The target is a phosphoesterase from Marinitoga.

Target sequence: MKKILLISDIHIPTRSTYLQLEKIDYSKYDYIIASGDFIEEEVIFYFKAQSPEFIGVYGNADYYDVKYSLPEKRIINIEGKKIGIIHGHQAGWGDPERLIKRFSNIDIMIYGHTHRPDDRIINNIRCINPGAFCENSYAILEIGSDEVSLKFQKI

Starting nanobody sequence: QVQLVESGGGLVQAGGSLRLSCGASGTIDSIESMGWYRQASGKQRELVASILSSGVEIYADSVKGRFTISRDNAKNTVYLQMNSLKPEDTAVYYCKALVISGGTTYRYWGQGTQVTVSS

Folding the sequences together gives this model.
């Protein structure tokens, strides 16, 4: 069983603060998946300083240093599940039906951009948006041998 | 208004050390973070190190193990101890602060201090 912190649309310093990020107990997680809009590179290194492995992609509002440091999309494997990670601005309005076409052979897509929590299945792909951290939303994804569960969280 | 004043830059030989200082003054309710960015000629400004109000220290990968950030909260001052300096560390070093006032976070930059590391 792997526990994954899903976080997106952080917007430090414009819409949220490090004080809010520090309310999260990072020691409970094996991974941090951040699906974009950190704003500043400092936030990336904040996550890298935490105990879990950090995995991130950039978003449309990110400064150049973030866009230089992180890829546009990623595919990773956790407990045999292939996870695609993308911010969502690549499909304009952030439509998950269009976003899943940016990947081949994935089981789960983690996205952001819309600031709306989402958990639905499209073409046999579970599409998850943790919502916007700057609007007090994040999520916990648990992946076991035969089980994938999601819990939305508020700050 | 908040002003950030850097000091401690200069010329040093490779392998040497420098200590930068940055003091914040003006109307300050609280400081969320203070730290250092640098910009080498012809390059983008990049994070060097930062320290949060909680005491969490943040470092860019290129300086981990060589640079140490610290603070004196009573003086609203942050320090950067730079050891084992390399020519690649040559840059203008800018102090940056995120300051909370009236529920809003404001970003301030210093004027910069030149650090030059000769081979």
């Amino acid at each position: 069983m792997k526990k994954i912190l899903l976080i997106s649309d952080i917007h430090i310093p414009t819409r949220s603060t490090y004080l809010q990020l520090e309310k999260i107990d990072y020691s409970k997680y094996d991974y941090i998946i951040a699906s974009g809009d950190f704003i500043e590179e400092e936030v990336i290194f904040y996550f890298k300083a935490q105990s879990p492995e950090f995995i991130g992609v950039y978003g449309n509002a990110d400064y150049y240093d973030v866009k230089y440091s992180l890829p546009e999309k990623r595919i990773i494997n956790i407990e045999g599940k292939k996870i695609g990670i993308i911010h969502g601005h690549q499909a304009g309005w952030g439509d998950p039906e269009r976003l899943i076409k940016r990947f081949s052979n994935i089981d789960i897509m983690i996205y952001g951009h819309t600031h709306r929590p989402d958990d639905r299945i499209i073409n046999n792909i579970r599409c998850i948006n943790p919502g916007a951290f700057c609007e007090n939303s994040y999520a916990i994804l648990e992946i076991g041998s035969d089980e994938v569960s999601l819990k939305f969280q508020k700050i | 208004q908040v002003q950030l004043v850097e000091s401690g830059g200069g010329l040093v030989q490779a392998g040497g050390s420098l200590r930068l200082s940055c003091g914040a003054s003006g109307t300050i309710d609280s400081i969320e973070s203070m730290g250092w960015y640098r910009q080498a000629s012809g390059k983008q400004r990049e994070l060097v190190a930062s320290i949060l109000s909680s005491g969490v220290e943040i470092y860019a990968d290129s300086v981990k193990g060589r640079f140490t950030i610290s603070r004196d909260n009573a003086k609203n001052t942050v320090y950067l101890q730079m050891n084992s300096l390399k020519p690649e560390d040559t840059a203008v070093y800018y102090c940056k602060a995120l300051v909370i006032s009236g529920g809003t976070t404001y970003r301030y930059w210093g004027q910069g201090t030149q650090v030059t590391v000769s081979s």

Every structure and every binding effect described here is computed; none has been measured.

## Step 1: Leu52 to Asn

Does Leu52 to Asn compromise predicted binding relative to the baseline, the best design so far, which here is the starting one? Yes, it compromises it badly in the model, and the baseline keeps Leu52. Residues are numbered straight along each chain, which puts Leu52 in CDR2, the nanobody's second binding loop. There it rests against the target's Tyr18 and Tyr46. With Asn52, the model can't settle on a reliable placement, so there are no new contacts to compare. A likely reason is polarity: leucine is greasy and suits two aromatic neighbors, while asparagine carries a polar amide that gains little there.

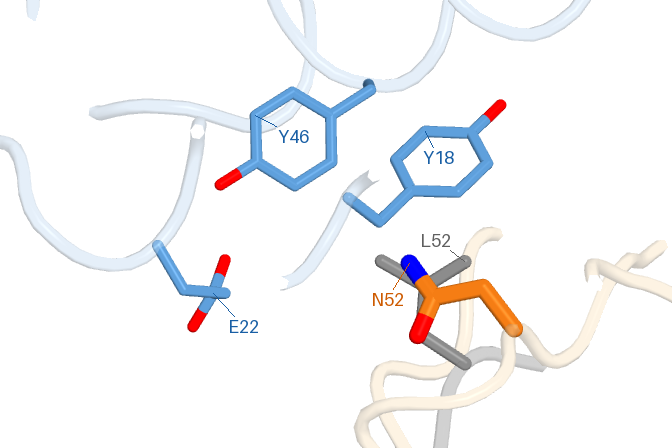
Leu52 to Asn near the target's Tyr18, Glu22 and Tyr46, with the old side chain gray, the new one orange and the target blue. Each close-up shows one of several predicted models, with close polar atoms joined by dashes; the description keeps to bonds found in a majority of the models.

## Step 2: Tyr59 to Phe and Lys96 to Tyr

If Tyr59 to Phe and Lys96 to Tyr were made together, would binding to the target suffer? No, it is predicted to hold steady, and the baseline stays as it was. Lys96, in CDR3, forms salt bridges with the target's Glu40 and Glu42. Tyr96 has no positive charge to offer, but it hydrogen-bonds to Glu42. Elsewhere on the nanobody, Asp61 now touches the target's Phe45, and Arg107 leans on Glu40. Perhaps these gains offset the lost charge pairing. Residue 59, in CDR2, only grazes Phe45 before and after.

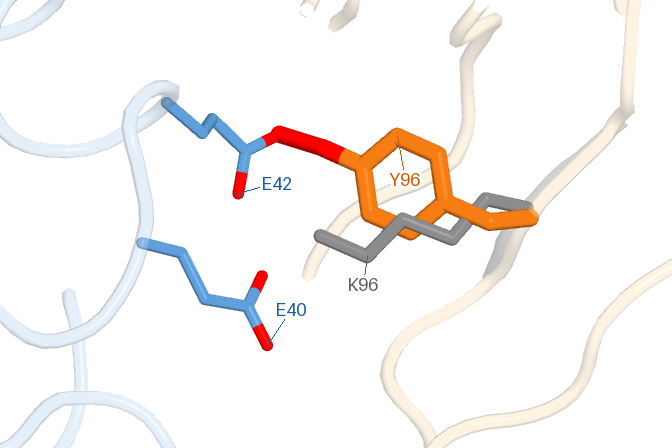
Lys96 to Tyr beside the target's Glu40 and Glu42.

## Step 3: Leu98 to Gln and Thr105 to Pro

Will the target be bound less tightly after Leu98 to Gln and Thr105 to Pro? Yes, less tightly, by the model's reckoning, so neither change is kept. Both residues sit in CDR3 and press on the target's Pro13. Gln98 still does, but Pro105 makes only slight contact. At a distance, the nanobody's Leu47 loses a backbone hydrogen bond to Glu41. Swapping greasy leucine for polar glutamine may weaken the fit against proline, though the two changes came together and their shares can't be separated.

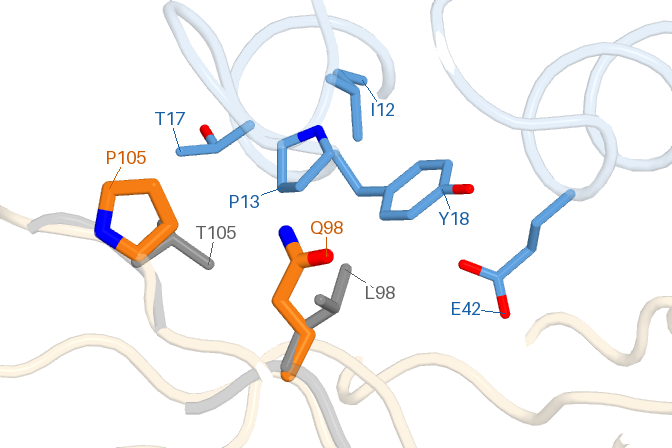
Leu98 to Gln and Thr105 to Pro near the target's Ile12, Pro13, Thr17, Tyr18 and Glu42.

## Step 4: Ser33 to Asn and Tyr59 to Lys

Would the variant with Ser33 to Asn and Tyr59 to Lys outcompete the baseline for the target? No, the prediction is that it would plausibly lose, and the baseline is unchanged. That may seem odd, because Asn33, in CDR1, gains a hydrogen bond to the target's Glu42, where Ser33 made only slight contact. Nanobody Tyr37 also gains a hydrogen bond to Glu42, and Leu52 reaches Glu22. But look at the losses: Arg107 gives up its salt bridge with Glu40, Leu47 its backbone hydrogen bond to Glu41, and Ser50 its packing against Glu42. The larger Asn33 may disturb its neighbors, but Lys59 changed too, even though it still just grazes Phe45.

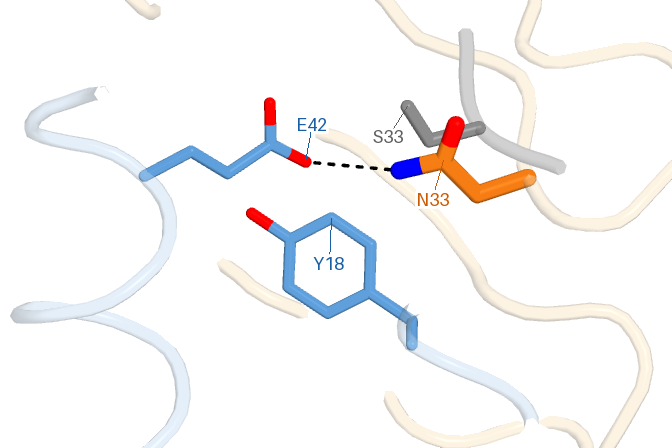
Ser33 to Asn beside the target's Tyr18 and Glu42.

## Step 5: Glu32 to Asp and Ser53 to Gly

Do Glu32 to Asp and Ser53 to Gly compromise predicted binding relative to the baseline? No, they are a predicted improvement, and both changes carry forward into a new baseline. Glu32, in CDR1, touches the target's Thr17 and Tyr18 and hydrogen-bonds to the backbone of Tyr18. Asp32 keeps all of that and adds a hydrogen bond to the backbone of Leu19. It has the same charge on a shorter side chain, which may suit this spot better. Around it, Ser33 now packs against Tyr18, Ile100 meets Thr17, and Arg107 hydrogen-bonds to Tyr63. Residue 53, in CDR2, has no lasting contact with the target either way, but its part in the gain is untested.

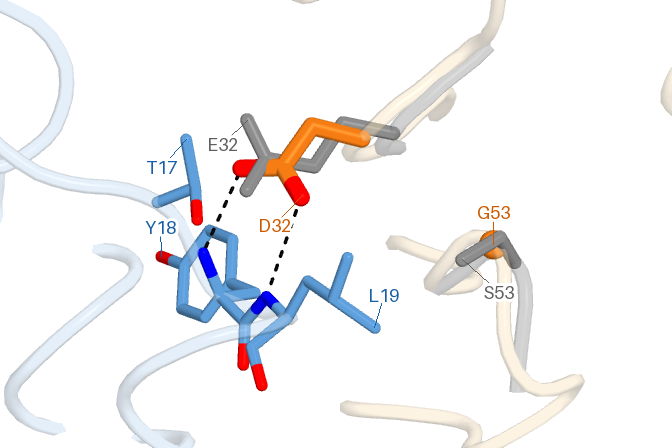
Glu32 to Asp, with Ser53 to Gly, near the target's Thr17, Tyr18 and Leu19.

## Step 6: Tyr59 to Phe and Leu98 to Phe

If Tyr59 to Phe and Leu98 to Phe were made, would binding to the target suffer? No, it is expected to hold steady, and the baseline stays put. Leu98 touches only Pro13 on the target. The larger, aromatic Phe98 spreads across Ile12, Pro13, Tyr18, Glu40 and Glu42, and Ile58 picks up Tyr18. So why no gain? Perhaps because Ser50 loses its packing on Glu42 and Ile100 its contact with Thr17. Phe59 grazes Phe45 just as Tyr59 does.

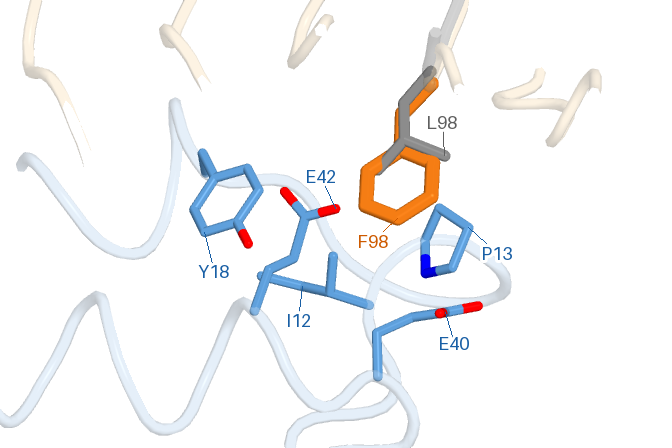
Leu98 to Phe among the target's Ile12, Pro13, Tyr18, Glu40 and Glu42.

## Step 7: Arg107 to Tyr

Will the target be bound less tightly after Arg107 to Tyr? Yes, much less tightly, according to the prediction, and the baseline holds on to its arginine. From CDR3, Arg107 makes a salt bridge with the target's Glu40 and a hydrogen bond to Tyr63. Tyr107 does neither and merely brushes Pro13. The simplest inference is charge: tyrosine is neutral and can't replace a salt bridge. The nanobody's Ser33 also loses a hydrogen bond to Glu42, and Thr105 its packing on Pro13, while Tyr37 gains a hydrogen bond to Glu42.

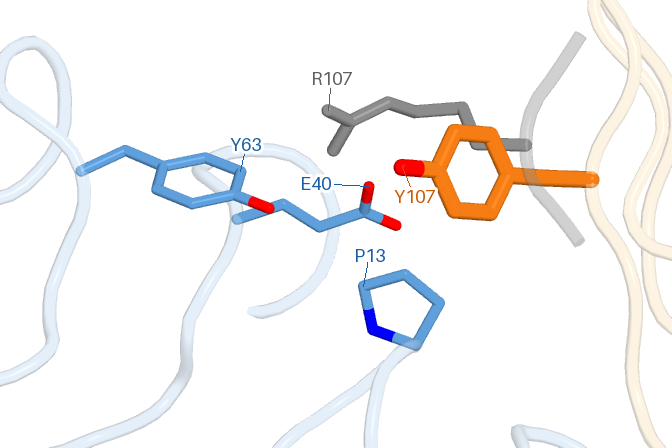
Arg107 to Tyr near the target's Pro13, Glu40 and Tyr63.

## Step 8: Ile58 to Leu

Would the Ile58 to Leu variant outcompete the baseline for the target? Yes, plausibly it would, the model predicts, and Leu58 joins the baseline. Now try to find the reason in the contacts. Ile58, in CDR2, packs on the target's Phe45 and Tyr46, and so does Leu58. The one recorded difference is a loss, Ile100 no longer resting on Thr17. Leucine and isoleucine are equally greasy and the same size, differing only in shape, so the contacts leave this gain unexplained.

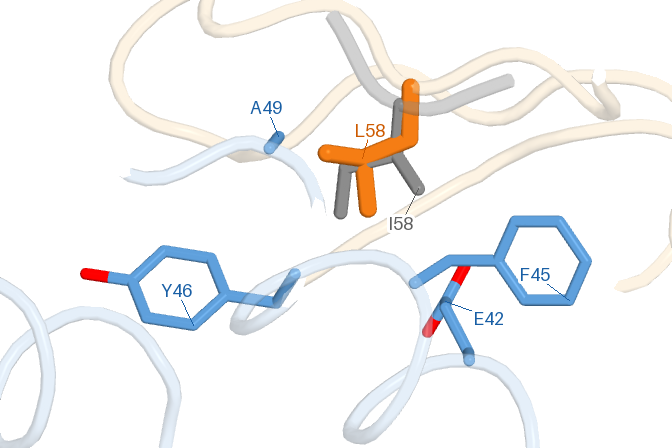
Ile58 to Leu near the target's Glu42, Phe45, Tyr46 and Ala49.

## Step 9: Ser33 to Thr

Does Ser33 to Thr compromise predicted binding relative to the baseline? Yes, the model says it does, and Ser33 stays. In the baseline, Ser33 packs on the target's Tyr18 and hydrogen-bonds to Glu42. Thr33 keeps the first contact and loses the second, although it has a hydroxyl of its own. The extra methyl group may be what crowds the site. Contacts to Phe45 from the nanobody's Leu58 and Ala60 also go, as does Ser50's packing on Glu42. A new hydrogen bond from Tyr37 to Glu42 and a contact from Leu52 to Glu22 don't appear to make up for it.

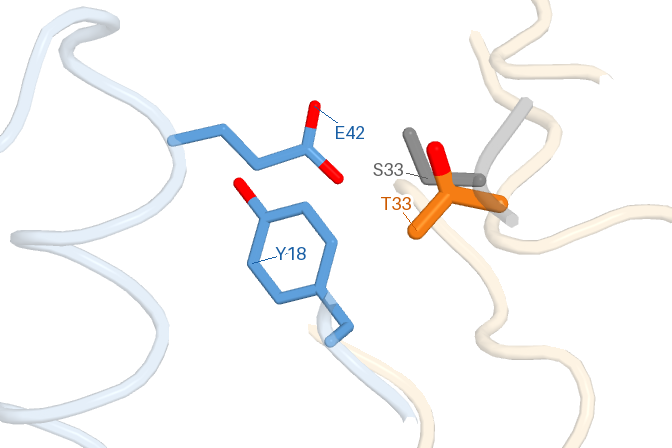
Ser33 to Thr beside the target's Tyr18 and Glu42.

## Step 10: Leu58 to Trp and Tyr59 to Arg

If Leu58 to Trp and Tyr59 to Arg were made, would binding to the target suffer? No, binding is predicted to improve, and both changes enter the baseline. Leu58 covers the target's Phe45 and Tyr46. Trp58 covers those plus Tyr18 and Glu42, and hydrogen-bonds to Glu42 as well. A large aromatic side chain that can also hydrogen-bond plausibly suits a patch of aromatic rings beside an acid. Tyr37 now both packs on and hydrogen-bonds to Glu42, while Ser33 gives up its own hydrogen bond there. Arg59 still only grazes Phe45, yet since it arrived with Trp58, the credit can't be assigned.

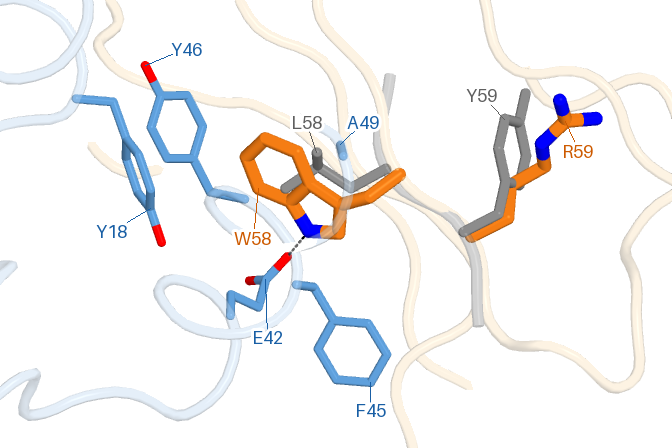
Leu58 to Trp and Tyr59 to Arg near the target's Tyr18, Glu42, Phe45, Tyr46 and Ala49.

## Step 11: Leu98 to Val

Will the target be bound less tightly after Leu98 to Val? Yes, far less tightly, in the model's estimate, and Leu98 remains. In the current baseline, Leu98 packs on both Pro13 and Tyr18 of the target. Val98 keeps Pro13 but loses Tyr18, probably because its side chain is shorter. In CDR2, the nanobody's Val56 also loses its contact with Tyr46. The drop is large for so small a trim.

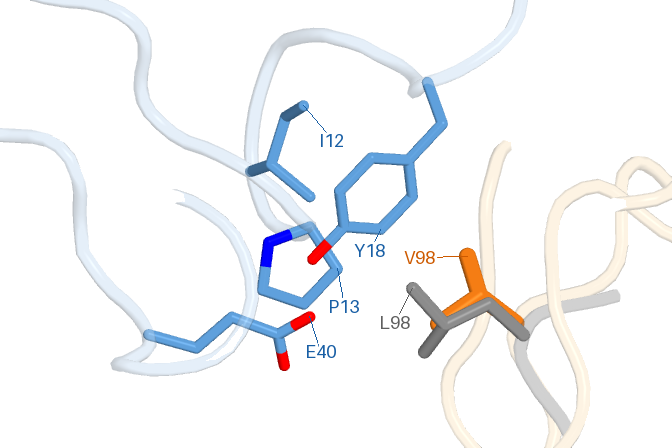
Leu98 to Val near the target's Ile12, Pro13, Tyr18 and Glu40.

## Step 12: Glu57 to Gly and Arg107 to Trp

Would the variant with Glu57 to Gly and Arg107 to Trp outcompete the baseline for the target? No, plausibly it would lose by a wide margin, on the model's prediction, so neither change is kept. Arg107 has its salt bridge with the target's Glu40. Trp107 packs on Pro13 instead, and being neutral it leaves that acid without its partner, a likely part of the cost. Residue 57, in CDR2, grazes Ala49 before and after. Val56 loses Tyr46 here as well.

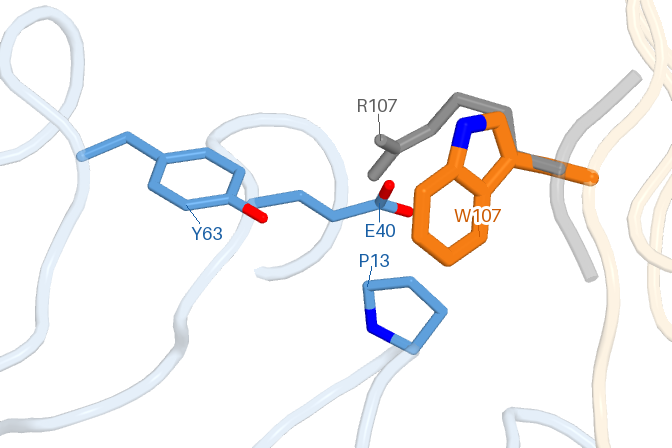
Arg107 to Trp near the target's Pro13, Glu40 and Tyr63.

## Step 13: Asp32 to Leu and Trp58 to Leu

Do Asp32 to Leu and Trp58 to Leu compromise predicted binding relative to the baseline? Yes, severely by the prediction, and the baseline keeps Asp32 and Trp58. Asp32's hydrogen bonds to the backbone of the target's Tyr18 and Leu19 vanish, as a greasy leucine can't form them, and Leu32 barely meets Pro13 and Tyr18. Leu58 still packs on Glu42, Phe45 and Tyr46, but it loses Tyr18 and the hydrogen bond to Glu42. Two sites weaken at once, so this step alone can't say which matters more.

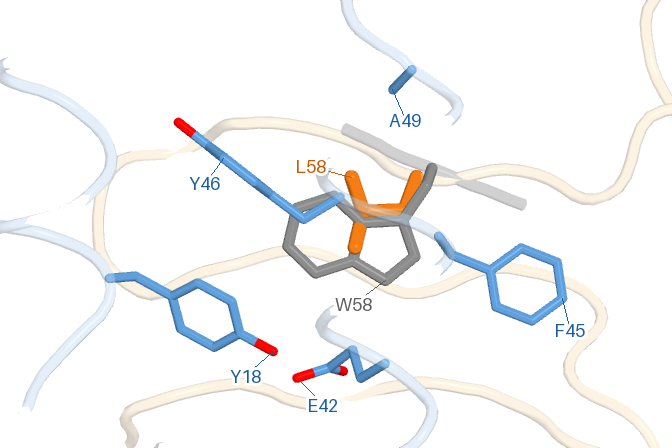
Trp58 to Leu near the target's Tyr18, Glu42, Phe45, Tyr46 and Ala49.

## Step 14: Asp32 to Met

If Asp32 to Met were made, would binding to the target suffer? Yes, it is predicted to suffer greatly, and Asp32 stays. This time residue 32 changes alone. Met32 still packs on the target's Thr17 and Tyr18, so what goes missing at this position is the pair of hydrogen bonds to the backbone of Tyr18 and Leu19. Methionine has no acid group to make them, which is the likeliest reason for the drop. Tyr37 also loses its hold on Glu42.

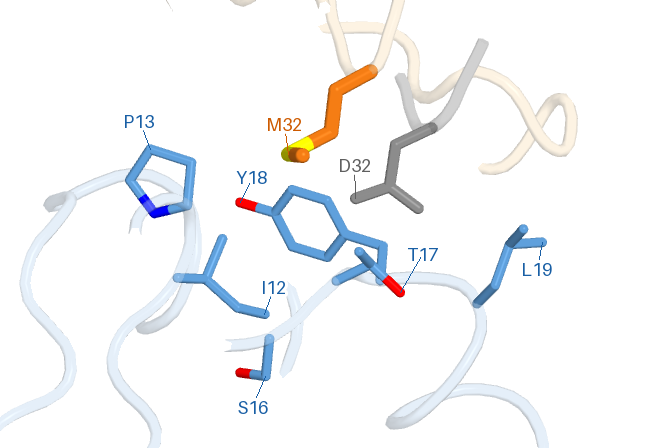
Asp32 to Met near the target's Ile12, Pro13, Ser16, Thr17, Tyr18 and Leu19.

## Step 15: Ser33 to Asp and Arg59 to Thr

Will the target be bound less tightly after Ser33 to Asp and Arg59 to Thr? Yes, much less tightly, the model predicts, and the baseline is unchanged. Asp33 still packs on the target's Tyr18, but it brings a negative charge close to Glu40 and Glu42, and like charges repel. Tyr37 loses its contacts with Glu42, and Val56 its contact with Tyr46. Thr59 gives up even the slight touch Arg59 had on Phe45, so some of the loss could belong there.

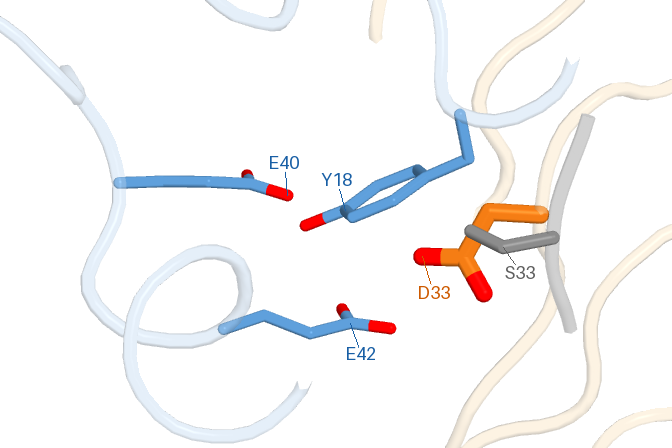
Ser33 to Asp near the target's Tyr18, Glu40 and Glu42.

## Step 16: Trp58 to Glu and Leu98 to His

Would the variant with Trp58 to Glu and Leu98 to His outcompete the baseline for the target? No, plausibly it would lose heavily, as modelled, and neither change is carried forward. Glu58 keeps only Tyr46 of Trp58's four packing partners and sets its negative charge near the target's Glu42, a probable source of repulsion. His98 gains a hydrogen bond to Glu40 and keeps Pro13, but loses Tyr18. The two effects can't be separated here.

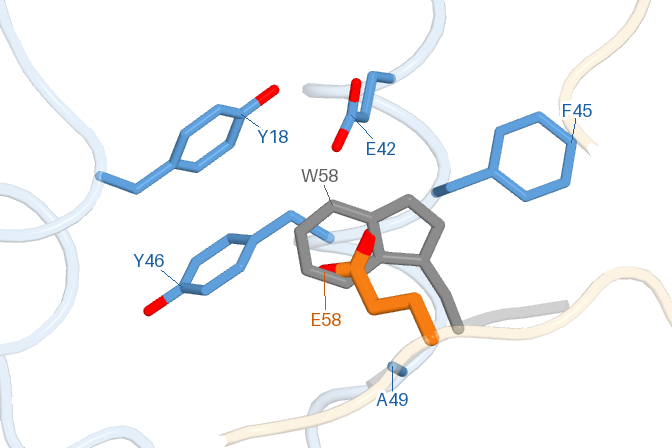
Trp58 to Glu near the target's Tyr18, Glu42, Phe45, Tyr46 and Ala49.

## What this target wants

The best design overall is the baseline left by step 10, with Asp32, Gly53, Trp58 and Arg59, and it is predicted to bind far better than the start.

Final nanobody sequence: QVQLVESGGGLVQAGGSLRLSCGASGTIDSIDSMGWYRQASGKQRELVASILGSGVEWRADSVKGRFTISRDNAKNTVYLQMNSLKPEDTAVYYCKALVISGGTTYRYWGQGTQVTVSS

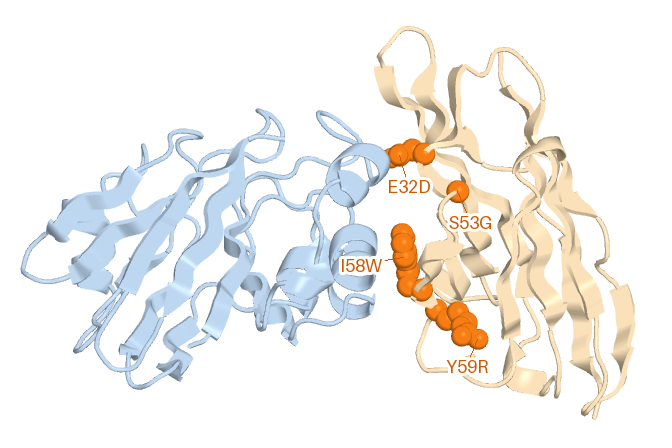
The whole final complex, with the target pale blue, the nanobody pale orange and the side chains that differ from the start as orange spheres.

So what do the predictions favor? On the target's aromatic patch of Tyr18, Phe45 and Tyr46, they favor greasy bulk: leucine at 52, and at 58 leucine over isoleucine, then tryptophan, though that last gain came with Arg59. At 98, leucine suits Pro13 and Tyr18. Phenylalanine held level in a pair, while valine alone cost a great deal.

Facing the acids Glu40 and Glu42, they favor positive charge or hydrogen bonding. Arg107 looks hard to replace, while position 96 seems to accept lysine or tyrosine. Added negative charge, as at 33 or 58, is best avoided, though both cases came in pairs.

At 32, a short acid that reaches the backbone of Tyr18 and Leu19 is favored, and greasy replacements are not. At 33, small serine did better than threonine, and the variants with asparagine or aspartate lost too, in pairs. Position 59 hardly touches the target, and its role remains unsettled.